# Antibody Fv variants against bacterial 50S ribosomal protein L6

The target was bacterial 50S ribosomal protein L6, with the sequence: MTPRLEITHTGYRAVLAGKKLQLALGFSHPIEIDPPAGITFTVETPQKLKVSGVDKEVVGEVAAKIRALRVPDPYKAKGVKYAGEYIRRKAGKAGKVGAAKA

The starting Fv, numbered sequentially along each chain, was: VH: EVQLVESGGGLIQPGGSLRLSCAASGLTFGGSVMSWVRQAPGKGLEWVSVITLVGSTNYADSVKGRFTISRDNSKNTLYLQMNSLRAEDTAVYYCARKDYPLVSWGQGTLVTVSS VL: DIQMTQSPSSLSASVGDRVTITCQASQDIENFLNWYQQKPGKAPKLLIYDATKLQTGVPSRFSGSGSGTDFTFTISSLQPEDIATYYCQQTYDESFTFGQGTRLEIK

Modelled complex:
């Protein structure tokens, strides 16, 4: 299985610089990730990327590390999620149901 | 659709300096990998320089120390500062924007280095 | 730097012919390879990315194959509008080197 990751905010983005993945996730500095041996990054759109490789455990670990860079906030759901991941939303003082996916 | 327009080319004497500009329109400029690629008359494409999302830069060996790539996101503009120009720098200079898998190119601007 | 060696440097073929251009990298670049078409007086146009993937809007007669160090670009049935110079480019590291180009002419 090749995990896909989605960025849930159009102000955030993923790009490739050579084989390296670069991410703008709303921090003061963008993030650069070198692919470990046997791992390839693909960016399908600035908000959709894939982690590919022959070793599924390493692929899963790398995908999890990327998701952990900005876990979606339960109030605004901004961040990095797995494709198809459900993000449980909390009702905030100003907020109602947002764009959550199962 | 991204449109890229290069400008600043012209005739310059060896040893001179010139600054090329590449103005982007249609999409947000920041958050991309941008490159300069040149093509001498009748010759092939030669990659010159890159600036990445994180601000890292790289240069072809033939231009290291003489050329500087930079960008101004507030003006949606990429620059190439060319110093100590030589006859072999004569080329059409293209800017390119990589939004993997897409690559967009400008129309090019001619730089001629001649006495 | 990663060197890209393209072959042949030029070729001439008839409409309807199958055309093959090769590109060899000086080291393993996985599938990080693009193919471009450049018509005279125009900027290059991306045809193939990641060695084998056809760019949106590019006719299906164009294809790419290979991985590692040896790559092939194919036009299955040459058309008059395919007169151009073709380039491979490695996208594996941040030096983005091009092959020297293949000039394609139609008899």
């Amino acid at each position: 299985m090749t995990p896909r990751l989605e960025i849930t905010h159009t102000g955030y983005r993923a790009v490739l610089a050579g084989k390296k993945l670069q991410l703008a996730l709303g921090f003061s500095h963008p993030i650069e990730i070198d692919p470990p041996a046997g791992i390839t990054f693909t960016v399908e759109t600035p908000q959709k990327l894939k982690v590919s490789g022959v070793d599924k455990e390493v692929v899963g670990e790398v995908a999890a590390k990327i998701r952990a860079l900005r876990v979606p906030d339960p109030y605004k759901a901004k961040g990095v999620k797995y494709a198809g991941e459900y993000i449980r939303r909390k009702a905030g003082k100003a907020g109602k149901v947002g764009a959550a996916k199962a | 659709e991204v449109q890229l327009v290069e400008s600043g080319g012209g005739l310059i004497q060896p040893g001179g300096s010139l600054r090329l500009s590449c103005a982007a329109s249609g999409l947000t400029f920041g958050g991309s990998v941008m490159s300069w690629v040149r093509q001498a008359p009748g010759k092939g494409l030669e990659w010159v320089s890159v600036i990445t999302l994180v601000g890292s830069t790289n240069y072809a060996d033939s231009v290291k120390g003489r050329f500087t790539i930079s960008r101004d996101n507030s003006k949606n503009t990429l620059y190439l500062q060319m110093n100590s120009l030589r006859a072999e720098d004569t080329a059409v200079y293209y800017c390119a924007r990589k939004d993997y898998p897409l690559v967009s190119w400008g129309q090019g601007t001619l730089v001629t280095v001649s006495s | 730097d990663i060197q890209m060696t393209q072959s042949p440097s030029s070729l001439s073929a008839s409409v309807g012919d199958r055309v093959t251009i090769t590109c060899q990298a000086s080291q393993d670049i996985e599938n990080f390879l693009n193919w471009y078409q450049q018509k005279p007086g125009k900027a290059p146009k991306l045809l193939i990315y990641d060695a084998t993937k056809l760019q949106t809007g590019v006719p299906s007669r164009f294809s790419g194959s290979g991985s590692g160090t040896d790559f092939t670009f194919t036009i299955s049935s040459l058309q008059p509008e395919d007169i151009a110079t073709y380039y491979c480019q490695q996208t594996y590291d941040e030096s983005f080197t091009f092959g020297q180009g293949t000039r394609l002419e139609i008899k």

All structures and effects on binding described here were computed predictions, and none was measured.

## Heavy-chain D99→V + light-chain D93→G

Heavy-chain D99 (CDR-H3) formed a salt bridge with target R13, while light-chain D93 (CDR-L3) only grazed target G18. Predicted affinity after both changes stood far below that of the parent, meaning the best design so far. The mutant had no reliable pose. Losing the charge pair or loosening CDR-L3 with glycine could each have been responsible.

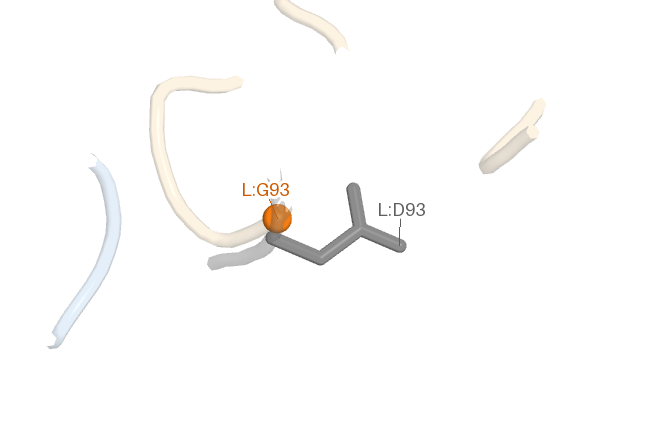
Light-chain D93→G, with the old side chain gray and the new residue orange; target residues, blue in close-ups, are too distant to appear. Only one of the repeated predictions is pictured each time, with dashes for its possible hydrogen bonds; some don't hold up in repeat predictions, and the text doesn't count them.

## Heavy-chain L53→F + V54→S

In CDR-H2, L53 packed against target V15, Q22, L23, A24 and P30, and V54 against target Q22, P30 and E32. Both made backbone hydrogen bonds to Q22. The mutant was predicted to bind far more weakly than the parent and could not be placed confidently. Phenylalanine may have crowded the site, or serine offered too little nonpolar surface.

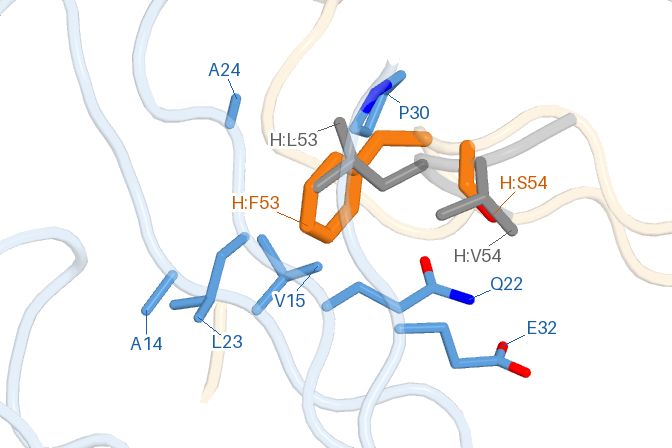
Heavy-chain L53→F + V54→S laid onto the parent's pose, with target V15, Q22, L23, A24, P30 and E32.

## Heavy-chain R97→M

R97, at the base of CDR-H3, held its positive charge close to target R13. With methionine introduced, predicted affinity rose, and the mutant became the parent. M97 made no stable target contact, but heavy-chain V33 and Y100 now packed against target V15, and heavy-chain K98 hydrogen-bonded to the backbone of target L16. Removing the repulsion probably let the loops settle against this strand.

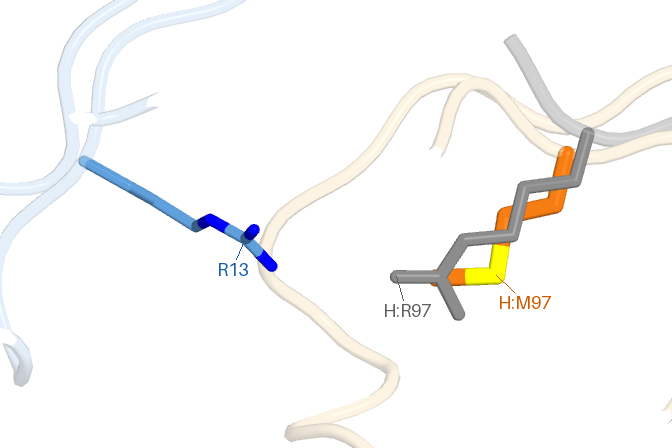
Heavy-chain R97→M with target R13.

## Light-chain T91→D

T91 (CDR-L3) lay in marginal contact with target G18 and K19. Modelled affinity after the change stood far below the parent's, and no dependable pose emerged. So little contact did not explain the loss, although a carboxylate may have been poorly accommodated within the Fv.

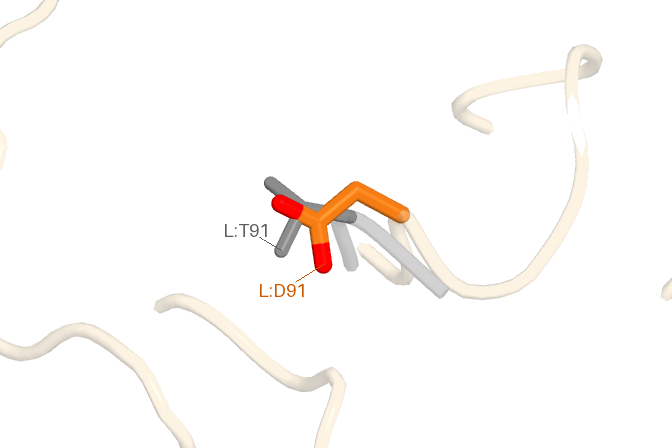
Light-chain T91→D, with no target residue near enough to be drawn.

## Heavy-chain V33→I + light-chain D93→G

Heavy-chain V33 (CDR-H1) rested on target V15 and A17, and light-chain D93 skimmed target G18. Set against the parent, this mutant was a far weaker predicted binder, with no trustworthy pose. The extra methyl group may not have fitted, but the glycine, shared with the first mutant, was also a plausible cause.

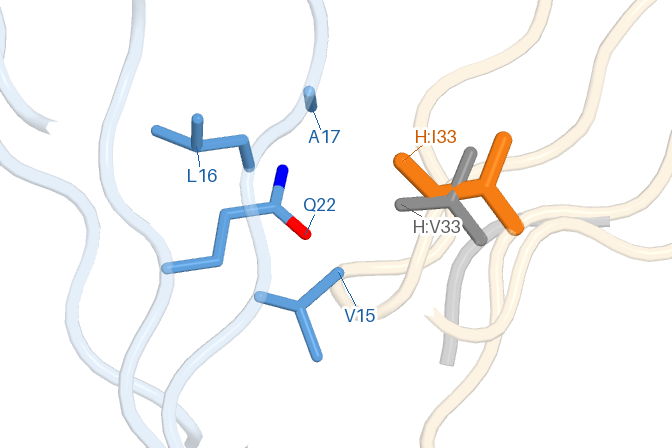
Heavy-chain V33→I with target V15, L16, A17 and Q22.

## Heavy-chain S32→T + Y100→T

S32 (CDR-H1) had no lasting target contact. Y100 (CDR-H3) packed against target V15, V43 and P46 and hydrogen-bonded to the backbone of target L16. With both threonines introduced, computed affinity rose, and the pair was carried forward. T32 brushed V15, T100 packed only against V43, and light-chain K53 no longer lay near the like charge of target K50. A smaller residue at 100 may have eased the fit, although neither change was tested alone.

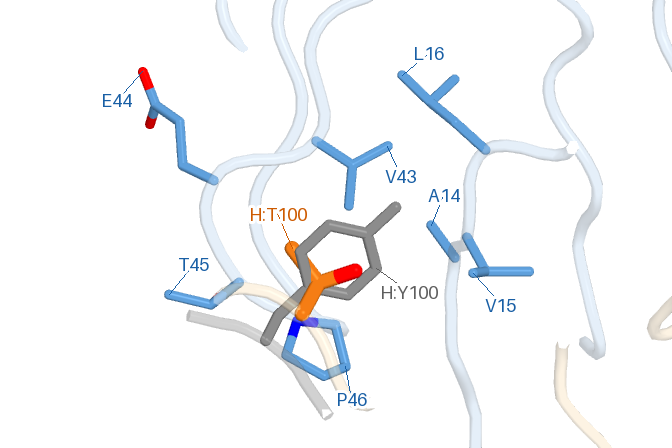
Heavy-chain Y100→T with target V15, L16, V43 and P46.

## Heavy-chain V54→H

V54 packed against target Q22, P30 and E32, with a backbone hydrogen bond to Q22. Predicted affinity after the change stood far below that of the parent. H54 hydrogen-bonded to the backbone of target L23 and I31 and packed against P30 and I31, but heavy-chain T52 and L53 lost their hydrogen bonds to Q22. The larger ring apparently displaced CDR-H2, at a cost its new bonds did not repay.

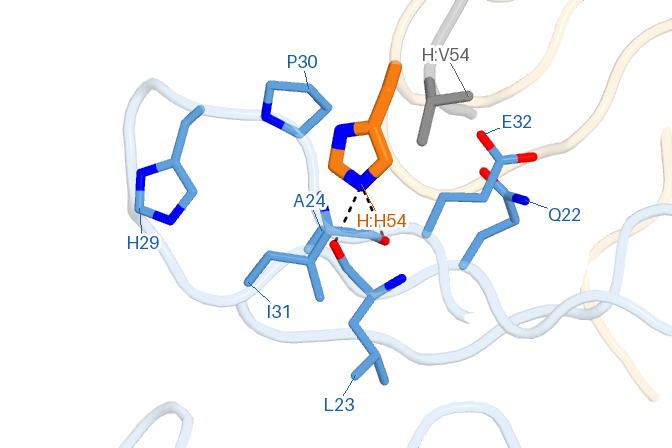
Heavy-chain V54→H with target Q22, L23, P30, I31 and E32.

## Light-chain F96→Y

F96 (CDR-L3) made only glancing contact with target G18. The tyrosine mutant was a stronger predicted binder than the parent and replaced it. Y96 hydrogen-bonded to the G18 backbone, so the added hydroxyl probably supplied a polar partner for this loop while preserving the aromatic ring's fit.

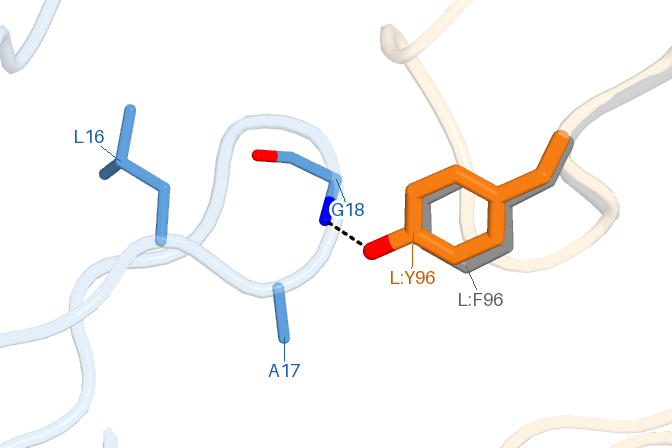
Light-chain F96→Y with target L16, A17 and G18.

## Light-chain E94→Y

E94 (CDR-L3) packed against target A17, near the like charge of target E32. With tyrosine introduced, predicted affinity fell. Y94 packed against target A17 and G18 and hydrogen-bonded to target Q22 and E32, so the contacts, which looked richer, did not account for the decline.

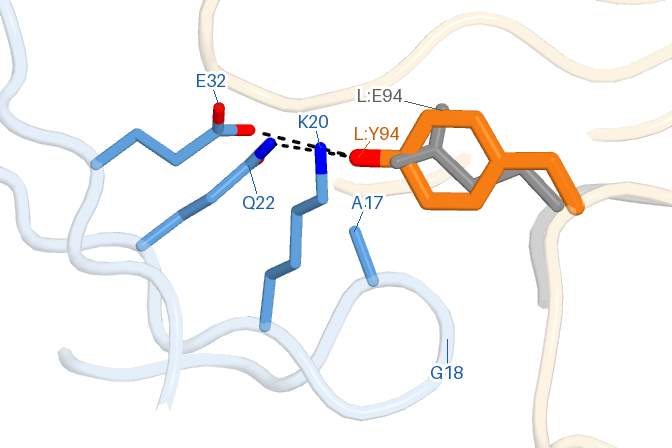
Light-chain E94→Y with target A17, G18, Q22 and E32.

## Light-chain E94→K

Lysine reversed the charge of the same glutamate, beside target A17 and E32. Modelled affinity stood below the parent's. K94 scarcely reached target A17 and G18 and formed no salt bridge with E32. Since both replacements fared worse, glutamate probably contributed something that outweighed the apparent repulsion.

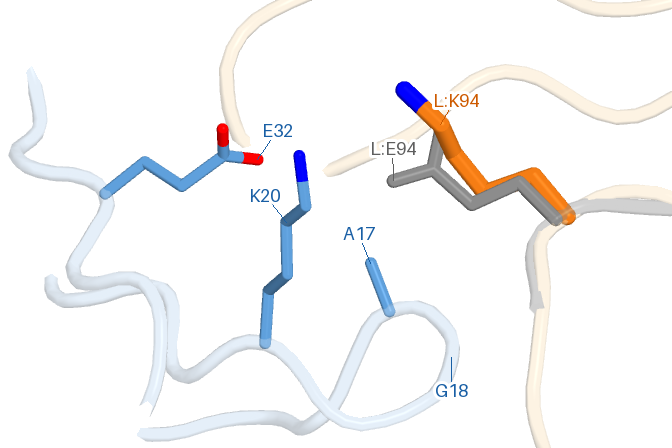
Light-chain E94→K with target A17, G18, K20 and E32.

## Heavy-chain T100→L

T100 packed against target V43. The leucine mutant, set against the parent, was a weaker predicted binder. L100 still packed against V43 alone, so its bulk bought no new partner. Together with the earlier replacement of tyrosine, this suggested a preference for a compact side chain.

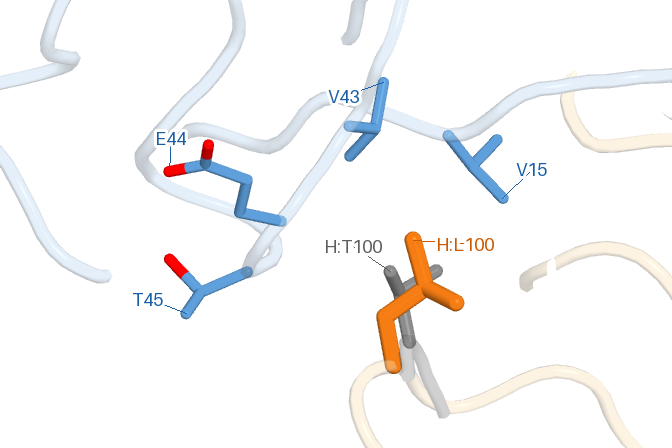
Heavy-chain T100→L with target V15, V43, E44 and T45.

## Light-chain D93→N

D93 lay at the fringe of target G18. With asparagine introduced, predicted affinity held about steady, and the parent was retained. N93 made the same faint contact, suggesting that the charge was dispensable when the shape was conserved.

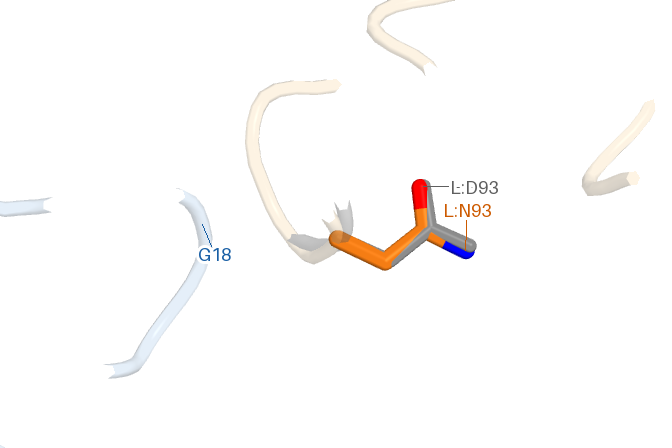
Light-chain D93→N with target G18.

## Heavy-chain L53→T

L53 spanned target V15, Q22, L23, A24 and P30. Computed affinity after the change stood far below that of the parent. T53 gained a hydrogen bond to Q22 but packed only against V15. Heavy-chain V54 lost its bond to Q22, and heavy-chain K98 its hold on target V15 and L16. Threonine was probably too short and polar to cover this largely nonpolar patch.

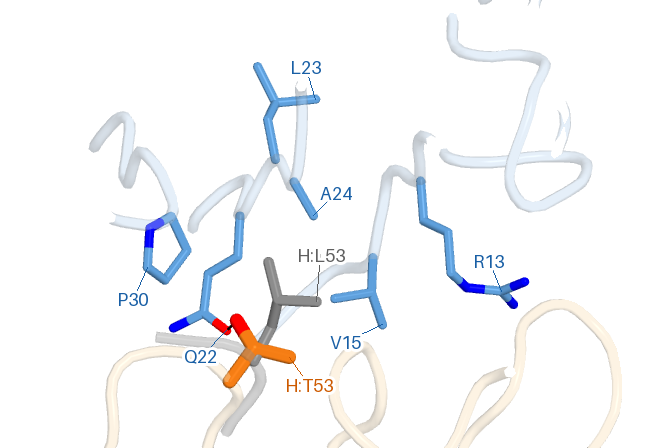
Heavy-chain L53→T with target V15, Q22, L23, A24 and P30.

## Heavy-chain L53→I

Isoleucine replaced the same leucine, on the patch running from target V15 to P30, with its isomer. The mutant was predicted to bind more weakly than the parent, by a smaller margin than with threonine. I53 kept most of the packing but missed target A24, and heavy-chain V54 and K98 lost the same contacts as before. Leucine's branching pattern therefore seemed to matter as well as its hydrophobicity.

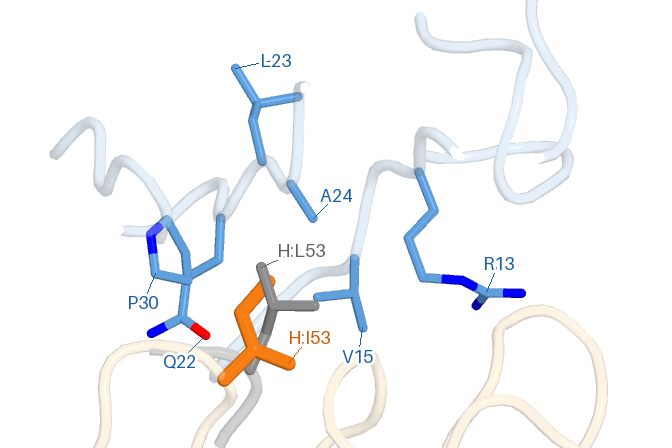
Heavy-chain L53→I with target V15, Q22, L23, A24 and P30.

## Heavy-chain K98→W

K98 (CDR-H3) packed against target V15 and hydrogen-bonded to the backbone of target L16. With tryptophan introduced, predicted affinity fell. W98 found no steady partner, and heavy-chain L53 lost contact with target L23. The rigid indole presumably could not follow lysine's path to the strand. Heavy-chain D99 regained its salt bridge with target R13, as it had with H54, T53 and I53, but in no case did this offset the losses.

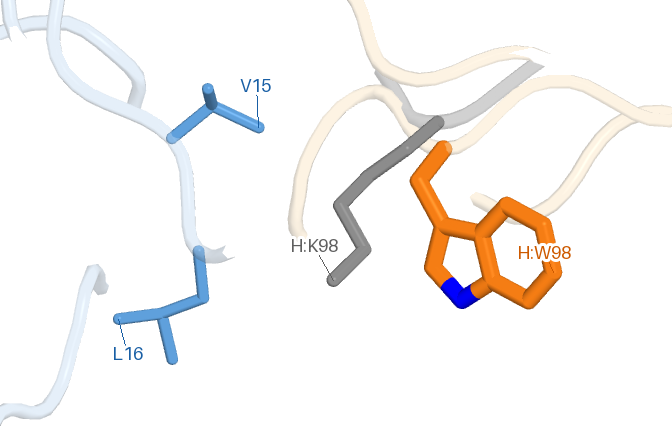
Heavy-chain K98→W with target V15 and L16.

## Heavy-chain G31→E + light-chain F32→W

Heavy-chain G31 (CDR-H1) lightly touched target R13, and light-chain F32 (CDR-L1) packed against target K19 and T40. Predicted affinity after both changes stood far below the parent's. E31 packed against R13 without a salt bridge, W32 exchanged T40 for target L16, and light-chain E30 lost its hydrogen bond to T40. The larger ring may have shifted CDR-L1, but the loss of glycine could also have contributed.

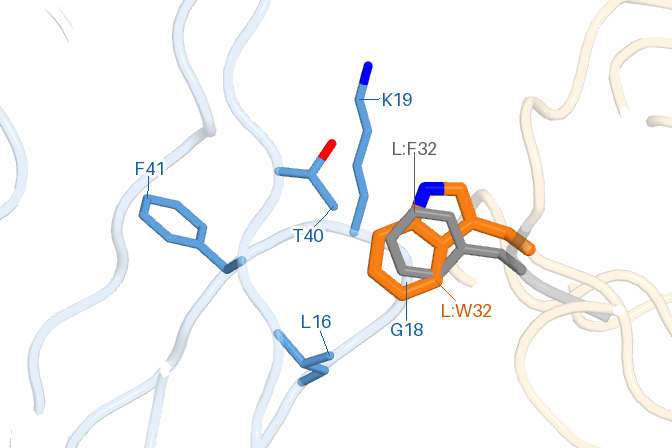
Light-chain F32→W with target L16, G18, K19, T40 and F41.

## The final design and the target's preferences

The best design carried heavy-chain S32→T + R97→M + Y100→T and light-chain F96→Y. It had a confidently modelled interface and was predicted to bind far better than the starting Fv.

Its sequence was: VH: EVQLVESGGGLIQPGGSLRLSCAASGLTFGGTVMSWVRQAPGKGLEWVSVITLVGSTNYADSVKGRFTISRDNSKNTLYLQMNSLRAEDTAVYYCAMKDTPLVSWGQGTLVTVSS VL: DIQMTQSPSSLSASVGDRVTITCQASQDIENFLNWYQQKPGKAPKLLIYDATKLQTGVPSRFSGSGSGTDFTFTISSLQPEDIATYYCQQTYDESYTFGQGTRLEIK

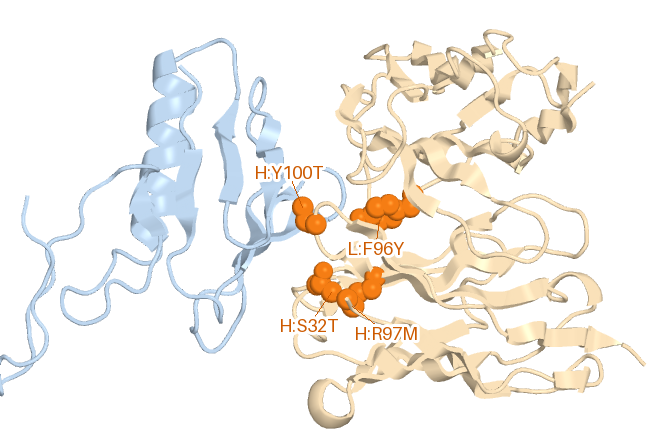
The final complex, with the target pale blue, the binder pale orange and the side chains that differ from the start as orange spheres.

On the heavy chain, the predictions favored leucine at 53 over target V15, L23, A24 and P30, flanked by T52 and a compact V54 so that all three could hydrogen-bond to target Q22. They also favored an uncharged residue at 97 near target R13, a slender hydrogen-bond donor at 98 for the target L16 backbone and, less certainly, a small side chain at 100 against target V43. V33 remained packed against target V15 and A17.

On the light chain, they favored tyrosine at 96 for the target G18 backbone and glutamate at 94 beside target A17. The best design also kept Y92 and F32 against target K19, and E30 bonded to target T40.

The predictions disfavored a positive charge at heavy-chain 97, bulky replacements at heavy-chain 54, 98 and 100, and aspartate at light-chain 91. Glycine at light-chain 93 remained suspect but was never isolated. New hydrogen bonds and salt bridges were not favored when they came at the expense of the existing hold on target L16 or Q22.